Mutations in a minibinder against a bacterial AMP-binding enzyme C-terminal domain

The binder covered two adjoining parts of its target, a bacterial AMP-binding enzyme C-terminal domain-containing protein. One was a patch of short strands and loops around the start of the target chain, and the other was a charged helix near its end, together with the loop that follows.

Target sequence: MIISGSENIYPKEVEEVLYRHPAVQDAAVFGIPDEKWGESVCAAIVLKPGASASETDIVEFCRANLAGYKKPRMVKFMDAMPRTSIGKIAKAELREPYWRGSGRKI

Starting minibinder, 89 residues: MSLREARRLLRYIRRIVREIERNGFRPRYKRRAKRVKRRMIRIVPDRPRYRNEYLDFADDFNPNDPDDYYNLFRLEYRIVRQIIRELLQ

Predicted structure:
């Protein structure tokens, strides 16, 4: 559950939409700290081999398939997803650069 | 967040947990879950173990499952209690 301003956003709902995108191999959705909104939506994306998509393409795909406030405010393209020893996407590693030290800012 | 603010948050969460245990889940707890999370994201950022445990649970959260609300409040209570204990050392 991501809370951006007054809105509740559920990463699984956004991820399900992103997995339907023809260029997307993997997607992970998570909250990042936002001084104005509390949190904002970040999507980490791994593209299929040979595929291309811009941040705008990903955001517009979400806008077409979700309410507008649920779209990512940031898209990060990755070569591979970090994974735990059991193969689950390690969202802790994806979040770390954004959350470290943020308690002093927000 | 001051120790006094953290203790106030702990009492607020404890009351919610006890109300759910006594009377069951009610829709008003959805709004209270949002209020509690807004405070949690100010407490946990500099405590990576608590932050990641909390945010991993929150990301897997099913808003249509009353048990997820109850378990989220219990997790939040445990985290805030532990943070208070660390602050008192």
């Amino acid at each position: 559950m991501i809370i951006s301003g007054s809105e509740n956003i559920y990463p699984k709902e956004v991820e399900e939409v992103l997995y339907r995108h023809p260029a997307v191999q993997d997607a992970a959705v998570f909250g990042i700290p936002d001084e104005k909104w509390g949190e904002s939506v970040c999507a980490a994306i791994v593209l299929k081999p040979g595929a291309s998509a811009s941040e705008t393409d990903i955001v517009e795909f979400c806008r077409a398939n979700l309410a507008g406030y649920k779209k990512p405010r940031m898209v990060k393209f990755m070569d591979a997803m970090p994974r735990t020893s059991i193969g689950k996407i390690a969202k802790a590693e994806l979040r770390e650069p954004y959350w470290r030290g943020s308690g002093r800012k927000i | 967040m001051s120790l006094r603010e953290a203790r106030r948050l702990l009492r607020y969460i404890r009351r919610i947990v006890r109300e759910i245990e006594r009377n069951g889940f009610r829709p008003r707890y959805k709004r209270r879950a949002k209020r509690v999370k807004r405070r949690m994201i100010r407490i946990v950022p500099d405590r990576p173990r608590y932050r990641n445990e909390y945010l991993d649970f929150a990301d897997d959260f099913n808003p249509n499952d009353p048990d997820d609300y109850y378990n989220l409040f219990r997790l939040e209570y445990r985290i805030v209690r532990q943070i208070i204990r660390e602050l008192l050392q």

All structures were computed, and the effect of each mutation was inferred from how a prediction model rated the interface, with nothing measured. Each mutant was made from the best design so far, called the template.

P45V replaced a proline at the end of binder helix 2 that lay against target Trp99 and Gly103. Predicted affinity increased, and the mutant became the template. Valine kept both contacts and also reached target Ser102 and Ile106, suggesting that its branched side chain fitted this loop more fully.

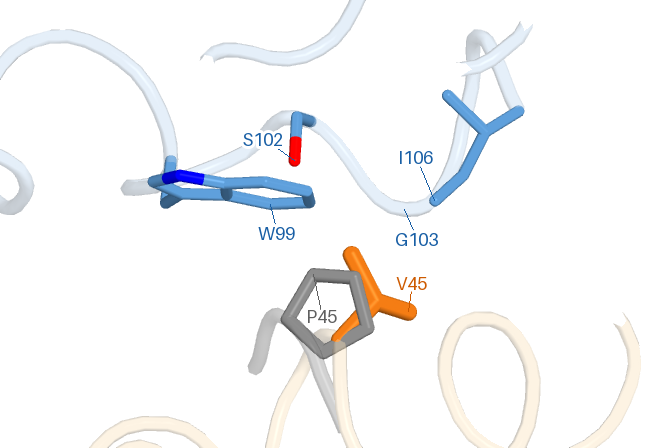
P45V beside target Trp99, Ser102, Gly103 and Ile106, with the old side chain in gray, the new one in orange and target residues in blue. Only one of the repeated predictions is pictured each time, with dashes for its possible hydrogen bonds; a bond that most other predictions lack is treated as absent in the text.

A33R, K34R, K37R and A58F were made together. Binder Ala33 had grazed target Met1, and both lysines had touched target Ile3. Binder Lys34 had also hydrogen-bonded to the target's Ser6 backbone, while Lys37 bonded to its Met1 backbone and paired with its Glu39. Binder Ala58 had shared a backbone hydrogen bond with target Met1. The mutant came out far behind in the prediction. Phe58 rested on the methionine without that bond, Arg34 lacked the bond to the serine, and binder Leu55 and Asp59 lost polar links to target Arg95. The added bulk may have displaced helix 3, though no single mutation could be blamed.

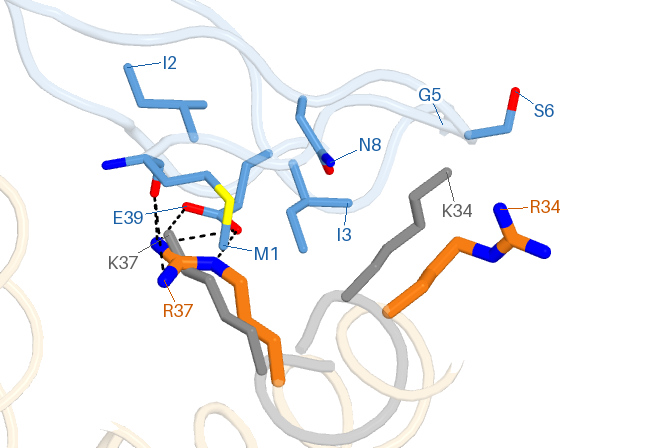
K37R and K34R with target Met1, Ile3, Ser6, Asn8 and Glu39.

K34R alone changed the lysine that met target Ile3 and Ser6. This was a better predicted binder and was carried forward. Arginine preserved those contacts, extended to target Glu7 and hydrogen-bonded to target Asn8. Binder Lys30 and Tyr69 also gained hydrogen bonds, to target Asn8 and Tyr10 respectively. The broad guanidinium group, with its several donors, probably suited this polar turn.

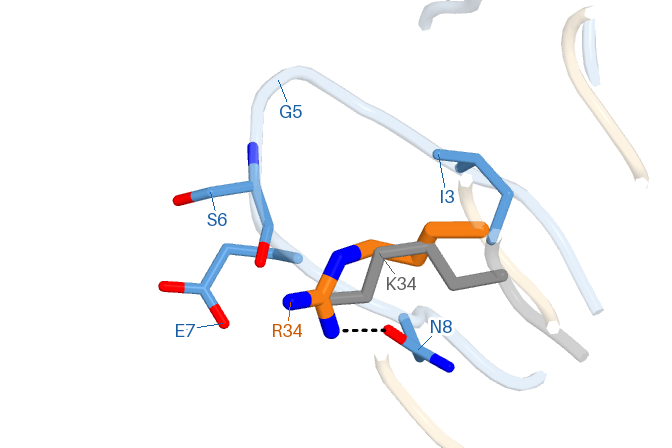
K34R with target Ile3, Gly5, Ser6, Glu7 and Asn8.

A58R lengthened the helix 3 alanine whose backbone bonded to target Met1. Predicted affinity fell sharply. The arginine formed a salt bridge with target Glu39, but binder Lys30 and Arg34 lost their hydrogen bonds to target Asn8. Binder Lys37 already paired with that glutamate, so two long, positive side chains may have crowded one site.

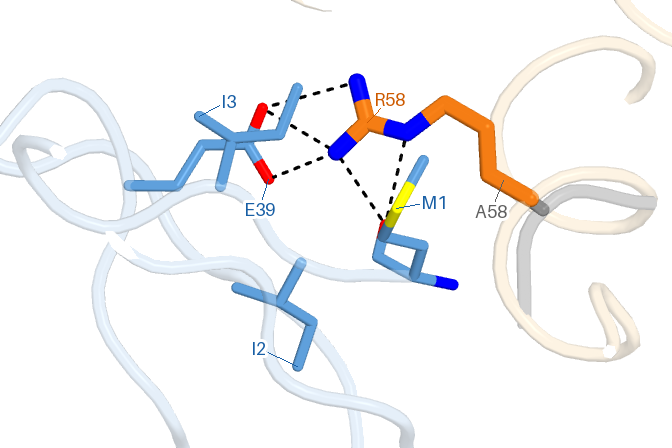
A58R with target Met1, Ile2, Ile3 and Glu39.

Y69L removed the helix 4 tyrosine that hydrogen-bonded to target Tyr10. The result was a poorer predicted binder. Leucine made no lasting contact with the target, presumably because it lacked both the reach and the hydroxyl group.

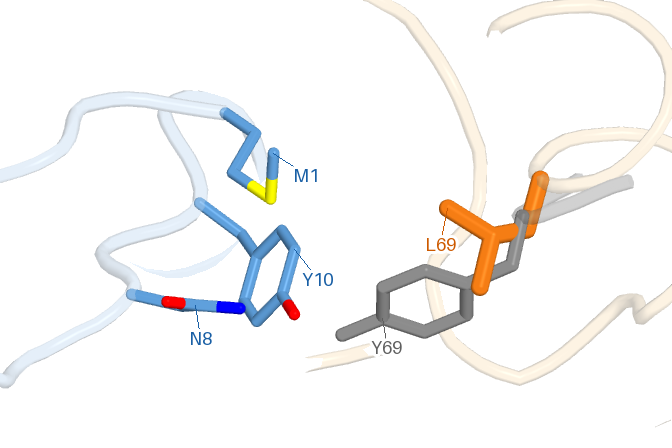
Y69L with target Met1, Asn8 and Tyr10.

D59E extended a helix 3 aspartate that touched target Pro11 and Lys91 and paired with target Arg95. Predicted affinity hardly moved, and the template stayed. Glutamate kept the salt bridge and reached target Ile2, Phe30 and the Gly31 backbone, but it also approached target Glu39. Repulsion between the acids may have cancelled the gains.

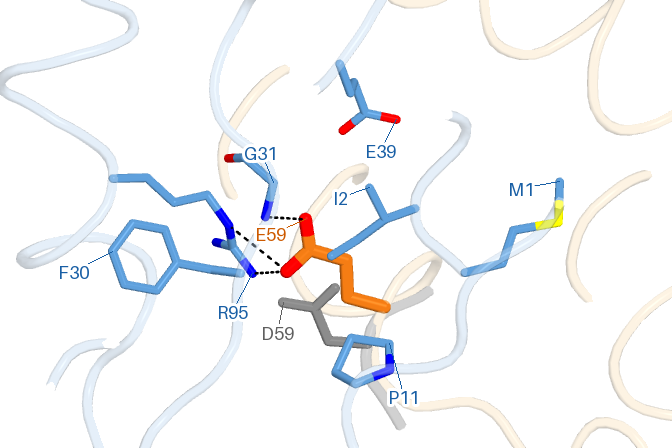
D59E with target Ile2, Pro11, Phe30, Gly31, Glu39 and Arg95.

D46R and F61V altered two binder loop residues, of which Asp46 had only brushed target Gly103, while Phe61 had rested on target Met1 and Tyr10. The pair came out ahead in the prediction, and both were kept. Arg46 lay along target Gly103, Lys105 and Ile106 and hydrogen-bonded to the lysine's backbone, whereas Val61 scarcely reached target Tyr10. The new hold on the target's tail seemed the likelier cause, but neither mutation was tested alone.

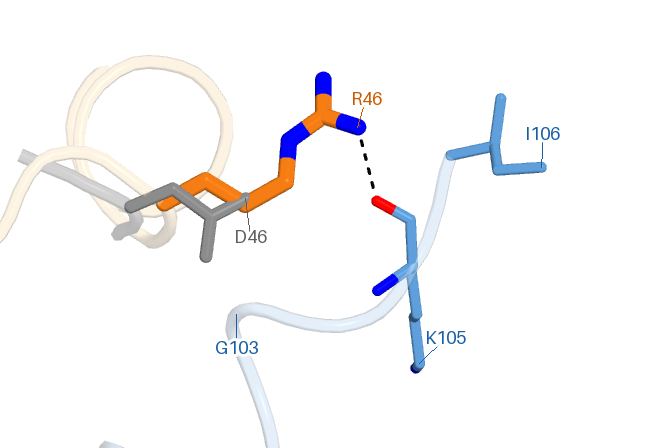
D46R with target Gly103, Lys105 and Ile106.

A58R was tried on this new template, where the alanine still made its backbone bond to target Met1. It was again a much poorer predicted binder. Arg58 joined binder Lys37 at target Glu39, and the same hydrogen bonds to target Asn8 disappeared, consistent with crowding.

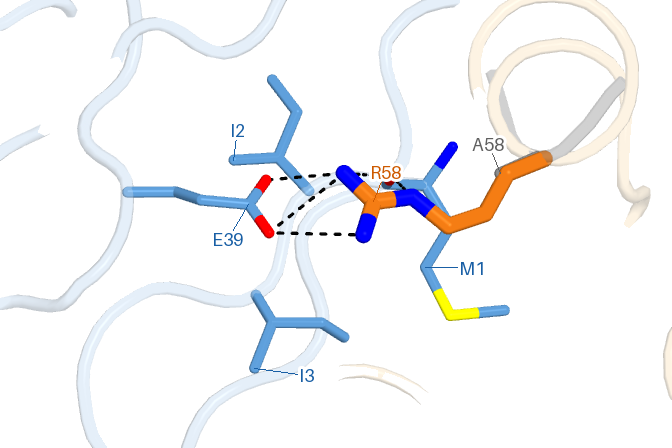
A58R beside target Met1, Ile2, Ile3 and Glu39.

R42E reversed the charge of a helix 2 residue that had no stable contact with the target. The prediction was essentially unchanged, and the mutant was not adopted. Glutamate found no partner either, so the position probably lay outside the interface.

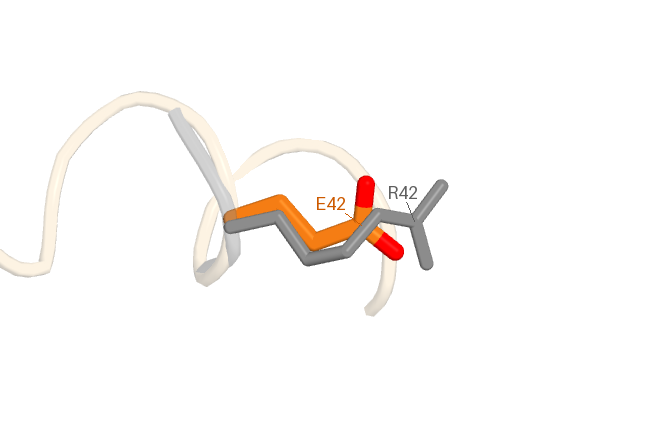
R42E, with no target residue near enough to be drawn.

L55N replaced the helix 3 leucine that sat against target Arg95 and Trp99 and bonded to that arginine through its own backbone. Predicted affinity decreased greatly, and the binder could no longer be placed on the target with confidence. A small polar amide was probably a poor cover for the tryptophan ring and the arginine's hydrocarbon stem.

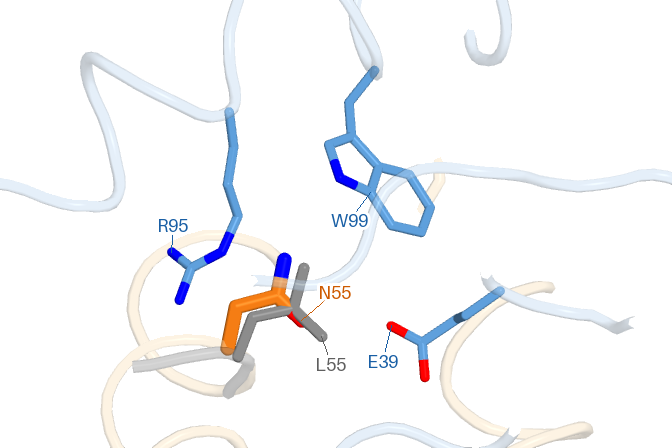
L55N laid onto the earlier design's pose, with target Glu39, Arg95 and Trp99.

R38S and D56E came as a pair. Binder Arg38 had touched target Ile3 and bonded to the target's Gly5 backbone, and binder Asp56 had paired with target Arg95. The mutant fell behind in the prediction. Glu56 kept its salt bridge and added one to target Lys88, but Ser38 only skimmed the isoleucine and lost the backbone bond. The loss on helix 2 may have outweighed the new charge pair, although the effects were not separated.

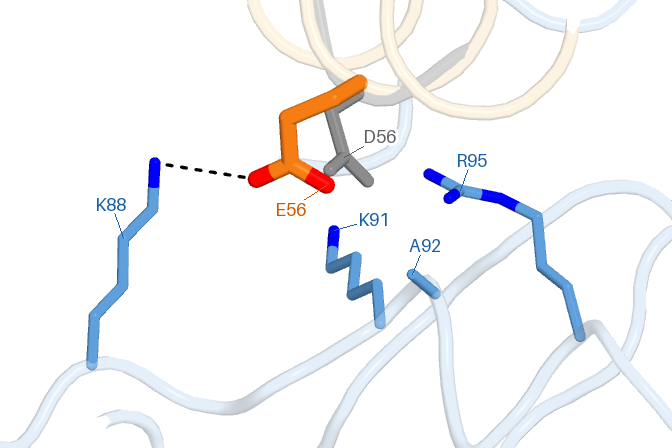
D56E with target Lys88, Lys91, Ala92 and Arg95.

P63N changed a binder loop proline that leaned on target Tyr10. The mutant came out about level in the prediction and was set aside. Asparagine kept the contact and added a hydrogen bond to that tyrosine, while binder Tyr69 lost one to target Asn8, perhaps an even trade.

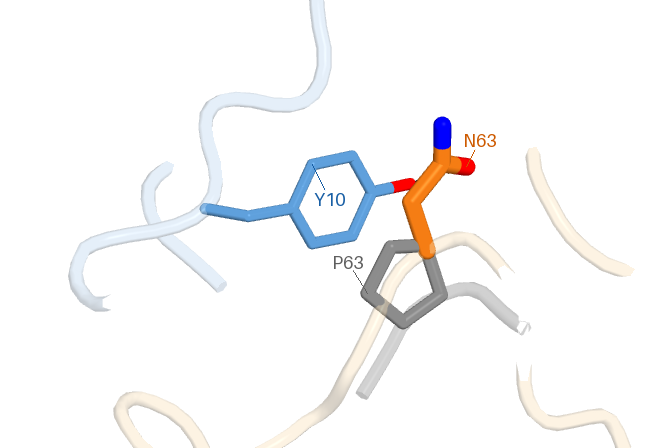
P63N with target Tyr10.

L55F and F57A changed the leucine lying on target Arg95 and Trp99 and a helix 3 phenylalanine with no regular target partner. Predicted affinity stayed about the same, leaving the template in place. Phe55 reproduced the leucine's contacts, and Ala57 remained out of contact. Set beside L55N, this suggested that binder position 55 needed a sizeable hydrophobic group more than an exact shape.

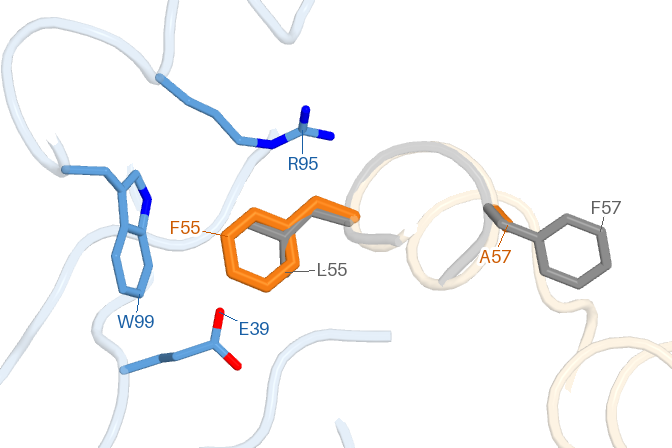
L55F and F57A with target Glu39, Arg95 and Trp99.

R34H, V45H, A58V and P63L were spread across the interface. On the target, the arginine had held Ile3 and Ser6 through Asn8, the valine Ser102 and Gly103, the alanine Met1, and the proline Tyr10. This was a far poorer predicted binder. No reliable arrangement of the complex emerged, so contacts could not explain the drop or assign it to one mutation.

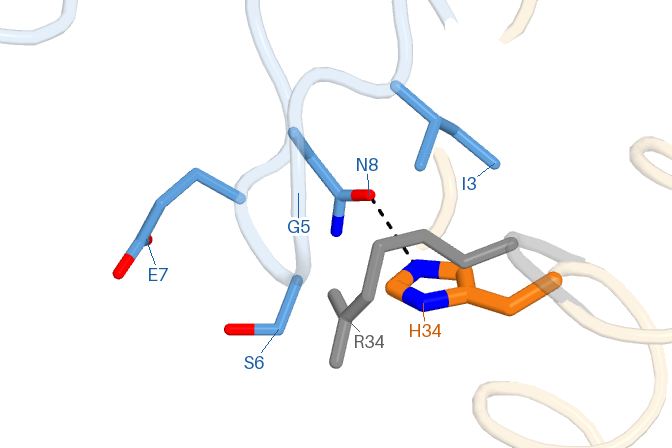
R34H with target Ile3, Gly5, Ser6, Glu7 and Asn8.

K37Y replaced the helix 2 lysine that touched target Met1 and Ile3 and paired with target Glu39. Predicted affinity decreased. Tyrosine met the same residues but offered the glutamate a neutral hydrogen bond in place of a salt bridge, which suggested that this acid preferred a positive partner.

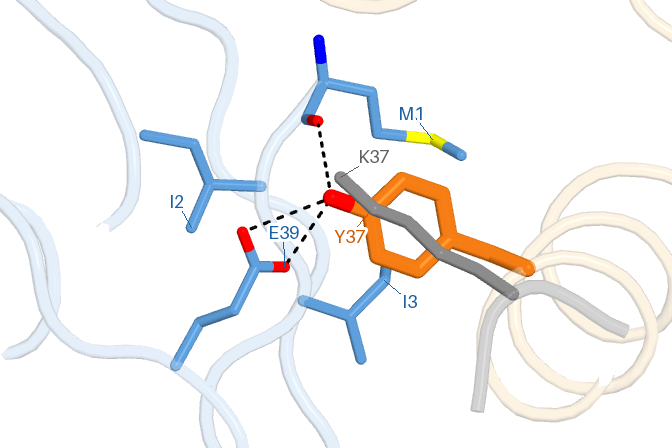
K37Y with target Met1, Ile2, Ile3 and Glu39.

R38M and D59F exchanged two charged residues for hydrophobic ones. Binder Arg38 had met target Ile3 and Gly5, while binder Asp59 had touched target Pro11 and paired with target Lys91 and Arg95. The prediction put the mutant far behind. Met38 made little contact, and Phe59 spread over target Ile2, Gly31, Glu39, Arg95 and Trp99 without the salt bridges. The extra packing apparently could not replace the polar links lost at the two positions.

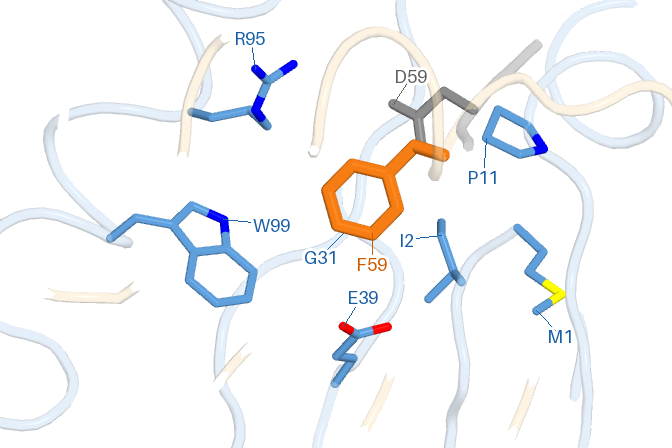
D59F with target Ile2, Pro11, Gly31, Glu39, Arg95 and Trp99.

K37A, R42E, F57A and A58R were combined. Binder Lys37 had contacted target Met1, Ile3 and Glu39, binder Ala58 had bonded to the target's Met1 backbone, and the other two had no persistent contacts. Predicted affinity increased, and all four entered the template. Ala37 touched only target Ile3, while Arg58 took over the salt bridge to target Glu39, kept the backbone bond to target Met1 and added another hydrogen bond there. This time the bonds to target Asn8 survived. Removing the lysine probably made room for the arginine, since R42E and F57A had appeared in neutral mutants, but the swap was not tested by itself.

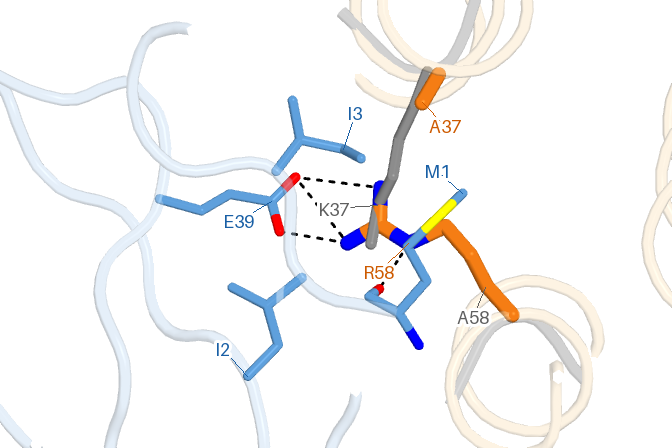
K37A and A58R with target Met1, Ile2, Ile3 and Glu39.

R58K changed the arginine now engaged with target Met1 and Glu39. There was no clear change in predicted affinity, and arginine was retained. Lysine made the same kinds of contact with both, suggesting that either long, positive side chain could serve once binder position 37 was small.

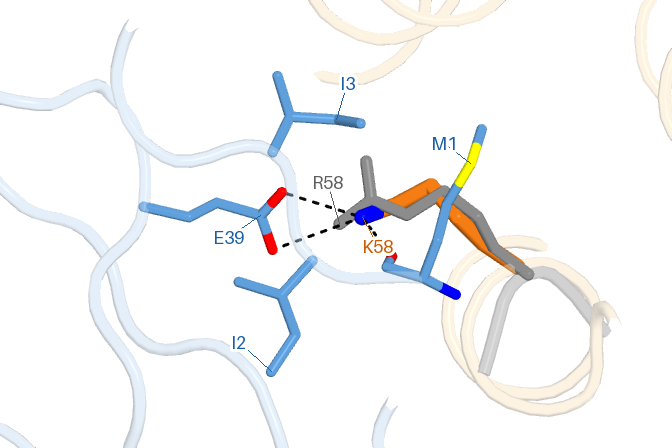
R58K with target Met1, Ile2, Ile3 and Glu39.

The best design overall carried K34R, K37A, R42E, P45V, D46R, F57A, A58R and F61V. It was a far better predicted binder than the starting design, and its interface was modelled with confidence.

Final sequence: MSLREARRLLRYIRRIVREIERNGFRPRYKRRARRVARRMIEIVVRRPRYRNEYLDARDDVNPNDPDDYYNLFRLEYRIVRQIIRELLQ

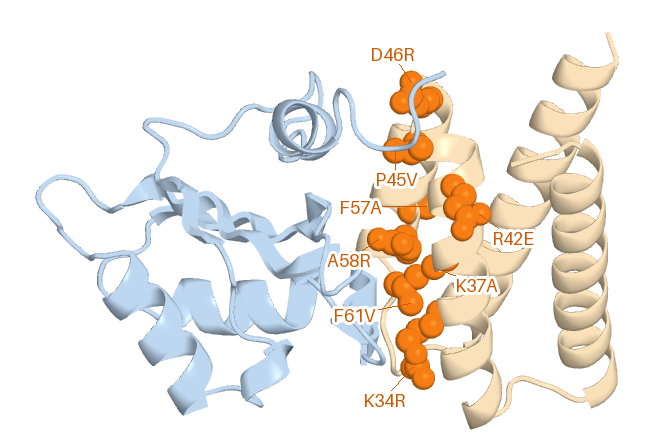
The whole final complex, with the target in pale blue, the binder in pale orange and side chains that differ from the start as orange spheres.

Near the start of the target chain, the predictions favored arginine at binder position 34 to engage target Ser6 through Asn8, and tyrosine at 69 to reach target Tyr10. They favored one positive partner for target Glu39, with the best arrangement being arginine or lysine at binder position 58 beside alanine at 37, and the backbone bond to target Met1 intact. Along the target's last helix, they favored leucine or phenylalanine at binder position 55 against target Trp99, with acids retained at 56 and 59 facing target Arg95. The target's tail was best served by valine at binder position 45 and, less certainly, arginine at 46.

The predictions disfavored long side chains at both binder positions 37 and 58, leaving target Glu39 without a positive partner, and a small polar residue at binder position 55. Both mutants that replaced binder Arg38 also fell behind, though each carried a second mutation. Added contacts tended to help when the existing salt bridges and hydrogen bonds survived alongside them.